Side-chain swaps in a minibinder against a DUF718 domain protein

The surface covered by the binder lay on a DUF718 domain-containing protein from Gammaproteobacteria. It comprised a helical stretch mixing acidic and hydrophobic side chains, a neighboring loop and a little strand.

Target: MPHMNIVKFHVNPDNIDNFLDAFKNATLNQGQISAKLVQIAENKFCSIGLWESQSAMDEAMDDMISFLDTIRHMLITISEELGVTDPASGPVLIEHN

Starting binder, 64 residues: SPPLTAREALRIFFKAMMNYPPGESYEELYEMAEEVKEEAEEAGDEELVRILENLIYYLEEKMQ

All structures and binding outcomes here came from computer prediction, not measurement. Each variant was built from and compared with the reference, the best design up to that point. Swaps were always in the binder, which initially had no reliable placement on the target.

Changing arginine 7 to methionine, arginine 11 to leucine and tyrosine 58 to glutamine gave a predicted loss. The first helix shed positive charge and the third an aromatic ring, but without a dependable pose, contacts could not explain the result.

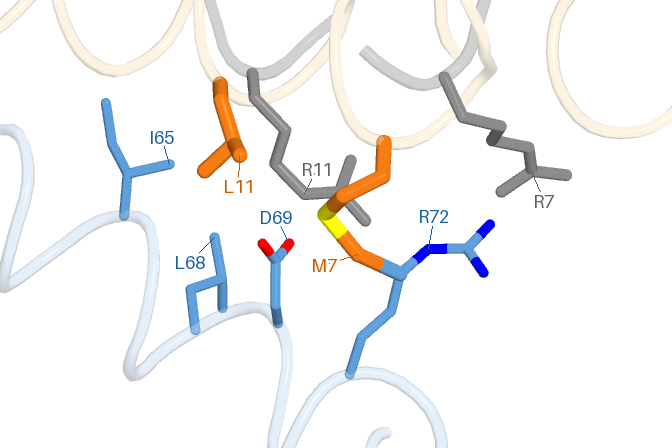
Arginine 7 to methionine and arginine 11 to leucine near target Ile65, Leu68, Asp69 and Arg72, with the old binder overlaid on the new pose (old side chains gray, new orange, target blue). These views use one predicted model apiece and draw its polar contacts as dashes; some don't hold up in repeat predictions, and the text doesn't count them.

Swapping asparagine 54 to serine left computed binding about level. This third-helix position stayed small and polar, and the binder's placement stayed uncertain.

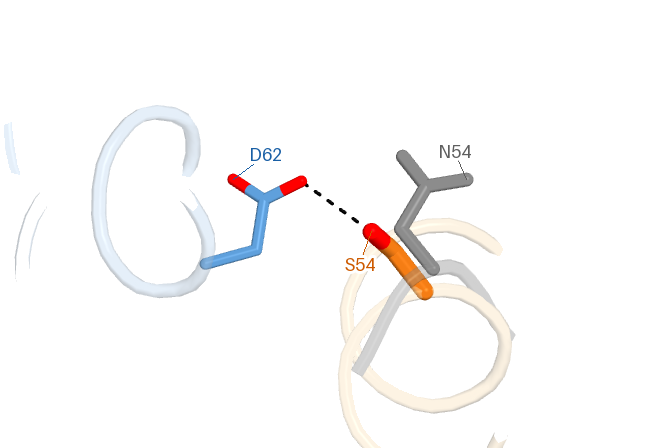
Asparagine 54 to serine beside target Asp62.

A variant combining arginine 7 to alanine, arginine 11 to isoleucine and leucine 55 to arginine came out behind in the prediction. Charge moved from the first helix to the third, with no trustworthy contacts to interpret.

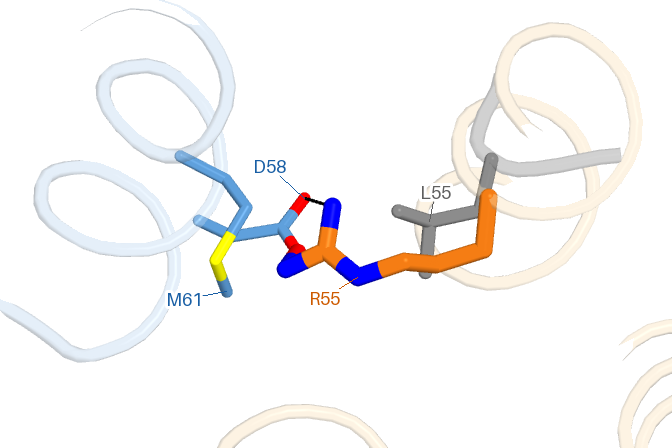
Leucine 55 to arginine near target Asp58 and Met61, with the old binder overlaid on the new pose.

Asparagine 19 to glutamine made no appreciable predicted difference. Lengthening this amide at the end of the first helix did not settle the pose.

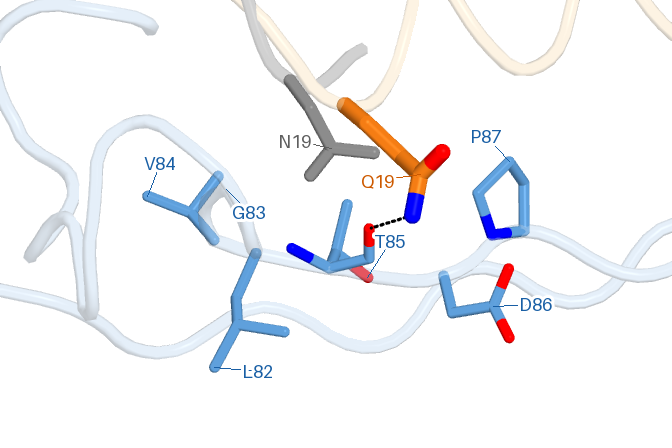
Asparagine 19 to glutamine beside target Leu82 through Pro87.

With arginine 7 to alanine, glutamate 47 to aspartate and lysine 62 to arginine, computed binding went down. Placement remained unresolved. Every losing variant so far had removed binder Arg7, though never on its own.

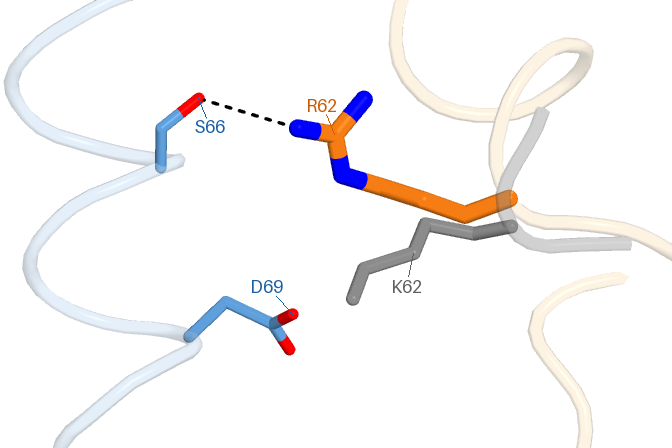
Lysine 62 to arginine near target Ser66 and Asp69.

Methionine 17 to leucine produced a large predicted gain and became the reference. The binder now had a well-defined pose, with Leu17 of its first helix resting against target Ile65 and its backbone hydrogen-bonding to target Arg72. Leucine is branched and less flexible than methionine, and may have fitted this hydrophobic spot more snugly.

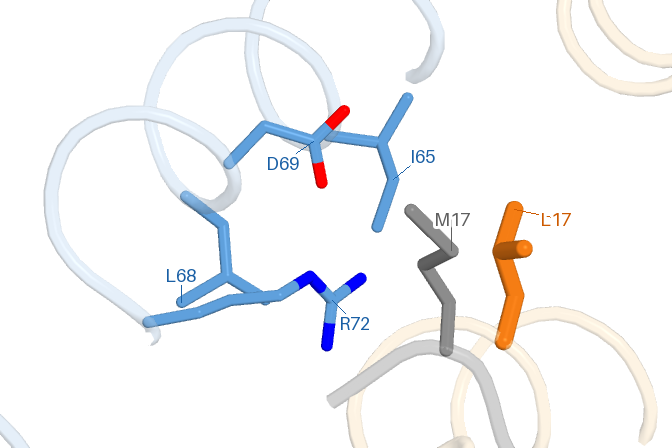
Methionine 17 to leucine near target Ile65, Leu68, Asp69 and Arg72.

Proline 22 to isoleucine, isoleucine 51 to valine and asparagine 54 to lysine were together computed to be favorable, and all were carried forward. In the binder's loop, Ile22 reached target Gly83, where proline had made no lasting contact. Val51 still lay against target Asp58 and Glu59. Where asparagine had only leaned on target Asp62, Lys54 added salt bridges to it and Glu59, plus a hydrogen bond to the Glu59 backbone. Positive charge plausibly suited this acidic patch, although no swap was tested alone.

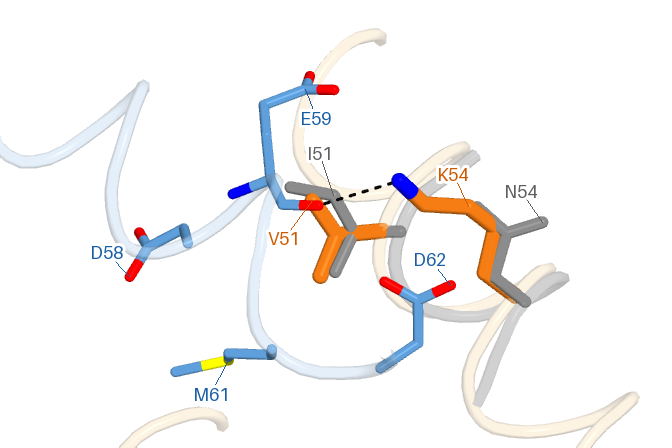
Isoleucine 51 to valine and asparagine 54 to lysine beside target Asp58, Glu59, Met61 and Asp62.

Computed binding fell sharply with leucine 10 to histidine, phenylalanine 14 to isoleucine and leucine 55 to asparagine. All three original residues had touched target Met61, with Phe14 also covering target Met64. The defined pose vanished, probably because smaller or more polar side chains covered this hydrophobic patch poorly.

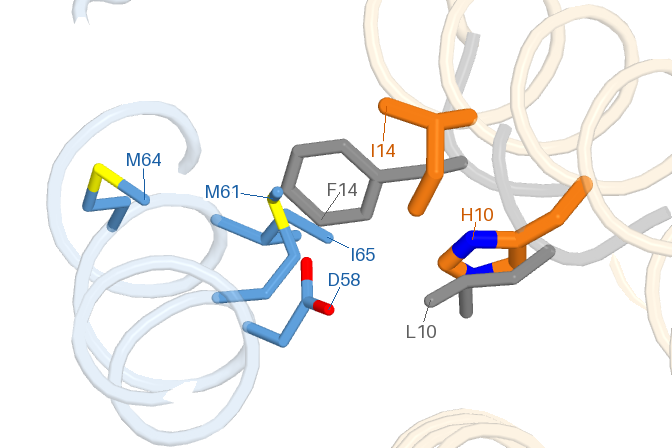
Leucine 10 to histidine and phenylalanine 14 to isoleucine near target Asp58, Met61, Met64 and Ile65.

Lysine 15 to methionine, tyrosine 20 to glutamate and tyrosine 58 to leucine brought a large predicted loss. Met15 kept the contact with target Pro87, but Glu20 merely lay against target Arg72, without tyrosine's backbone hydrogen bond. Leu58 still touched target Ile65 yet had no hydroxyl to bond with target Asp69. Either missing bond could have contributed.

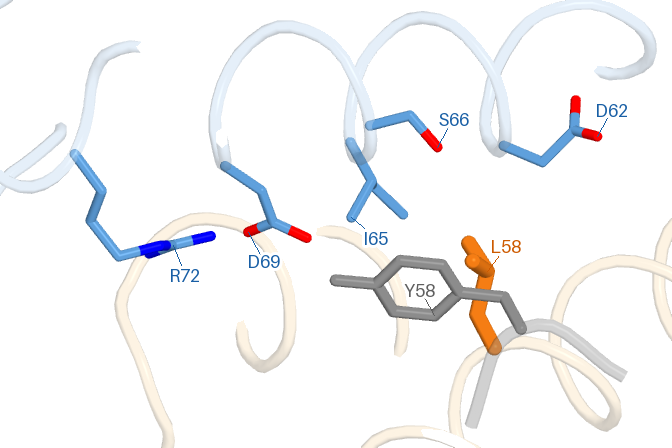
Tyrosine 58 to leucine near target Asp62, Ile65, Asp69 and Arg72.

The combination of phenylalanine 14 to glutamate, tyrosine 20 to glutamate and leucine 55 to methionine finished far behind in the prediction. Glu14 lost touch with target Met64 and put a charge against target Met61, likely a poor match. Position 20 again lost its bond to target Arg72. Met55 extended to target Ile65, but that did not rescue the variant.

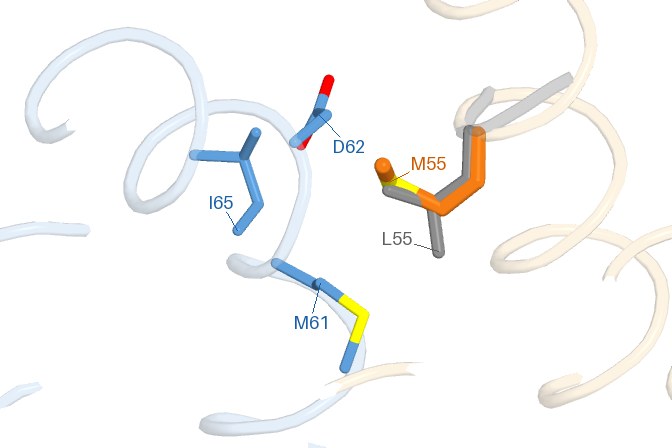
Leucine 55 to methionine beside target Met61, Asp62 and Ile65.

Isoleucine 22 to valine with lysine 54 to isoleucine was expected to reduce affinity. Val22 touched more of the target loop, adding Glu80 and Glu81, but uncharged Ile54 could not keep the salt bridges to target Glu59 and Asp62. The backbones of binder Leu17 and Met18 also released target Arg72. These polar losses may have outweighed the added packing.

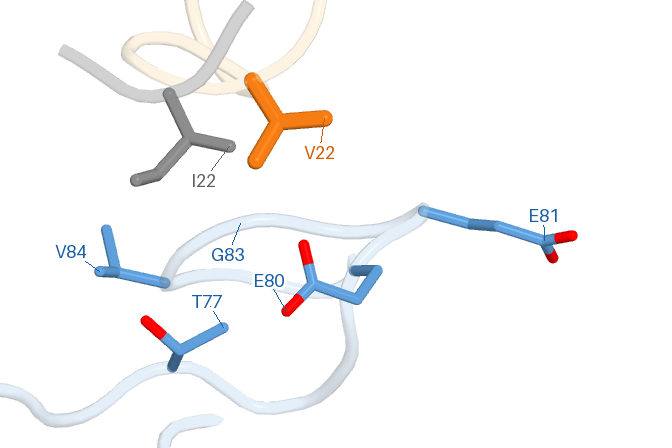
Isoleucine 22 to valine near target Glu80, Glu81 and Gly83.

Asparagine 19 to glycine, made alone, was computed to be strongly unfavorable. Asn19 had hydrogen-bonded to target Thr85 and the backbone of target Leu82 while lying against Gly83. With its side chain gone the pose became unreliable, suggesting that those contacts mattered in this reference.

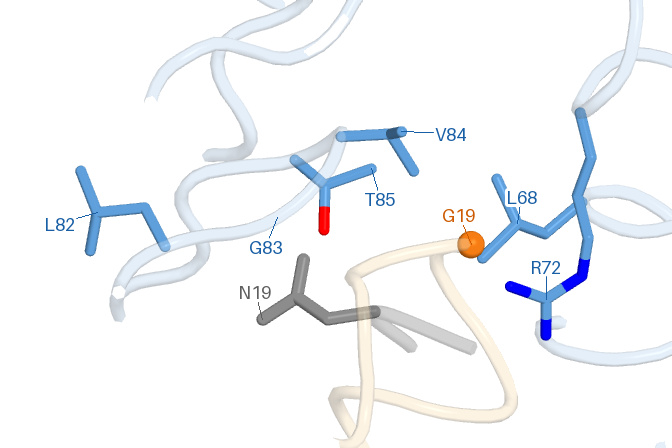
Asparagine 19 to glycine near target Leu82 through Thr85, with the variant overlaid on the earlier pose.

A steep predicted loss followed asparagine 19 to serine, tyrosine 20 to methionine and lysine 54 to asparagine. Ser19 traded the amide's contacts for a backbone-to-backbone hydrogen bond with target Val84, and Met20 preserved the bond to target Arg72. Asn54 gave up the salt bridges, so both the loop and the acidic patch lost side-chain partners.

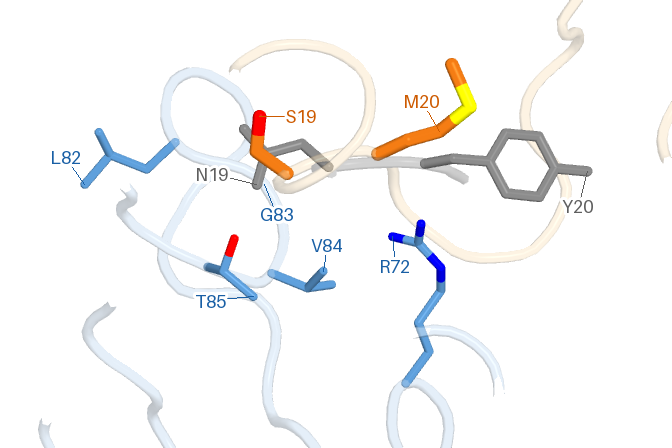
Asparagine 19 to serine and tyrosine 20 to methionine near target Arg72 and Leu82 through Thr85.

With phenylalanine 14 to methionine, asparagine 19 to isoleucine and glutamate 47 to histidine, computed binding dropped heavily. No credible pose remained. The swaps removed the ring covering target Met61 and Met64, the amide that held the target loop, and an acid that had bonded to target Ser55, so the cause could not be narrowed down.

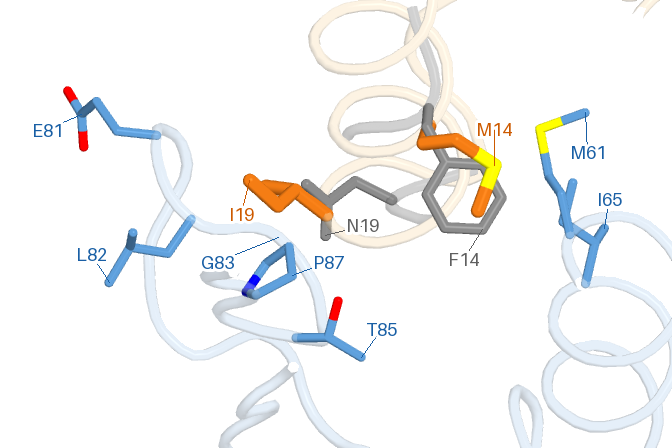
Phenylalanine 14 to methionine and asparagine 19 to isoleucine near target Met61, Ile65, Leu82 and Thr85.

Isoleucine 22 to arginine and lysine 54 to serine came out behind in the prediction. Arg22 left target Gly83 to touch Leu82 and hydrogen-bond to the Glu80 backbone. Ser54 stayed against target Asp62 without salt bridges, again hinting that charge was useful there.

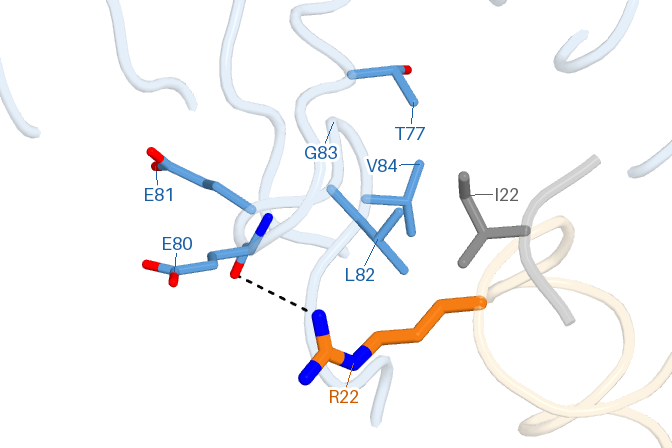
Isoleucine 22 to arginine near target Glu80, Leu82 and Gly83.

Asparagine 19 to glycine, glutamate 24 to alanine and glutamate 47 to serine gave a predicted gain and formed the new reference. Gly19 bonded backbone to backbone with target Val84, while binder Met18 gained packing and a backbone hydrogen bond with target Thr85. Position 24 had no persistent target contact before or after. Ser47 lost the bond to target Ser55 but removed a negative charge close to target Glu59. Since glycine alone had fared badly, the accompanying swaps evidently mattered, perhaps by easing repulsion from the acidic target.

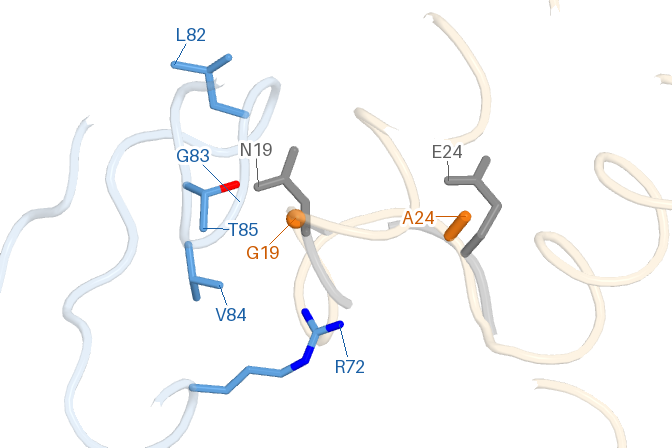
Asparagine 19 to glycine and glutamate 24 to alanine, with target Arg72 and Leu82 through Thr85.

Arginine 11 to histidine, leucine 17 to tyrosine and methionine 18 to tryptophan were expected to reduce affinity greatly. Arg11 had only grazed the target, whereas Leu17 had rested on target Ile65 and Met18 had nestled among target Val7, Leu68, Thr85 and Pro87. The pose was no longer dependable, possibly because bulky rings crowded these close-fitting sites.

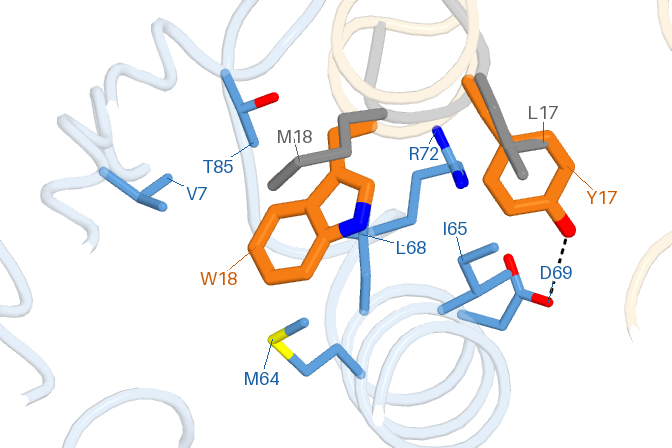
Leucine 17 to tyrosine and methionine 18 to tryptophan near target Val7, Ile65, Leu68 and Arg72.

Computed binding went up with alanine 16 to lysine and leucine 52 to alanine, and both were kept. Neither original residue had a steady hold on the target. Lys16 just brushed target Glu81, and Ala52 stayed clear. Elsewhere, binder Arg7 met target Gln54 and binder Lys54 regained a salt bridge to target Glu59, while a little packing was lost. Added positive charge may have helped, but the contacts offered no clear explanation.

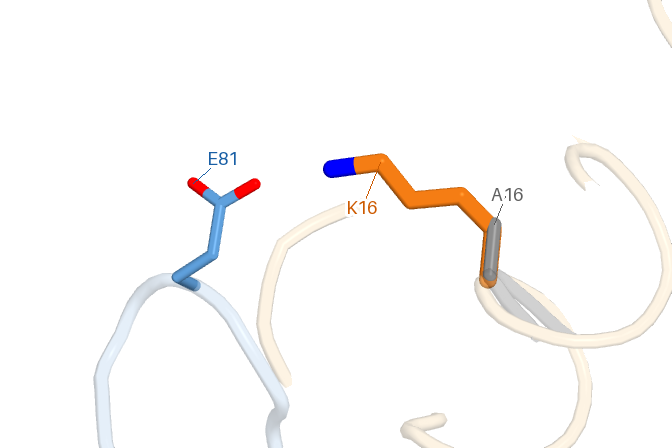
Alanine 16 to lysine near target Glu81.

That variant was the best overall, with a confidently modelled interface and predicted binding far above the start.

Final binder: SPPLTAREALRIFFKKLMGYPIGASYEELYEMAEEVKEEAEEAGDESLVRVAEKLIYYLEEKMQ

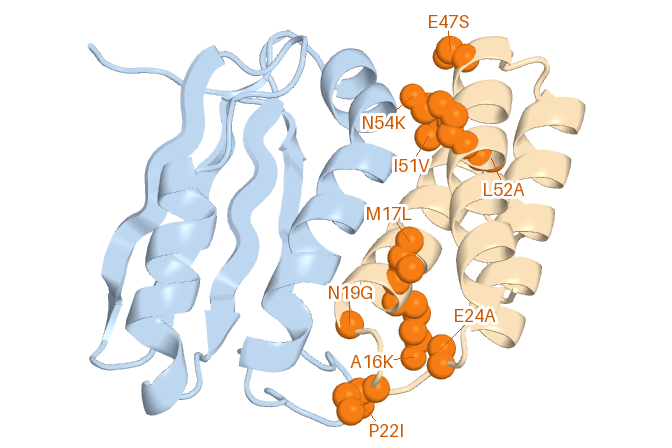
The final complex, with the target pale blue, the binder pale orange and side chains that differ from the start as orange spheres.

The predictions favored a hydrophobic center, with binder Leu10, Phe14, Leu17, Met18 and Leu55 covering target Met61, Met64, Ile65 and Leu68. Leucine at 17 had the clearest support, having given a large predicted gain alone. Around this center, the modelled interface paired positive binder residues with target acids: Arg7 with Asp58, Lys54 with Glu59 and Asp62, and Lys62 with Asp69. Binder Tyr58 supplied both a ring against target Ile65 and a hydrogen bond to Asp69.

At the loop end, the binder backbone at 17, 18 and 20 held target Arg72, and Ile22 lay against the target loop. Position 19 depended on context, with glycine favored only alongside the removal of the glutamates at 24 and 47. Mostly on the evidence of combined swaps, the predictions argued against polar or charged residues in the hydrophobic center, large rings at 17 and 18, glutamate at 20, and giving up Phe14, Tyr58 or the positive charge at 54.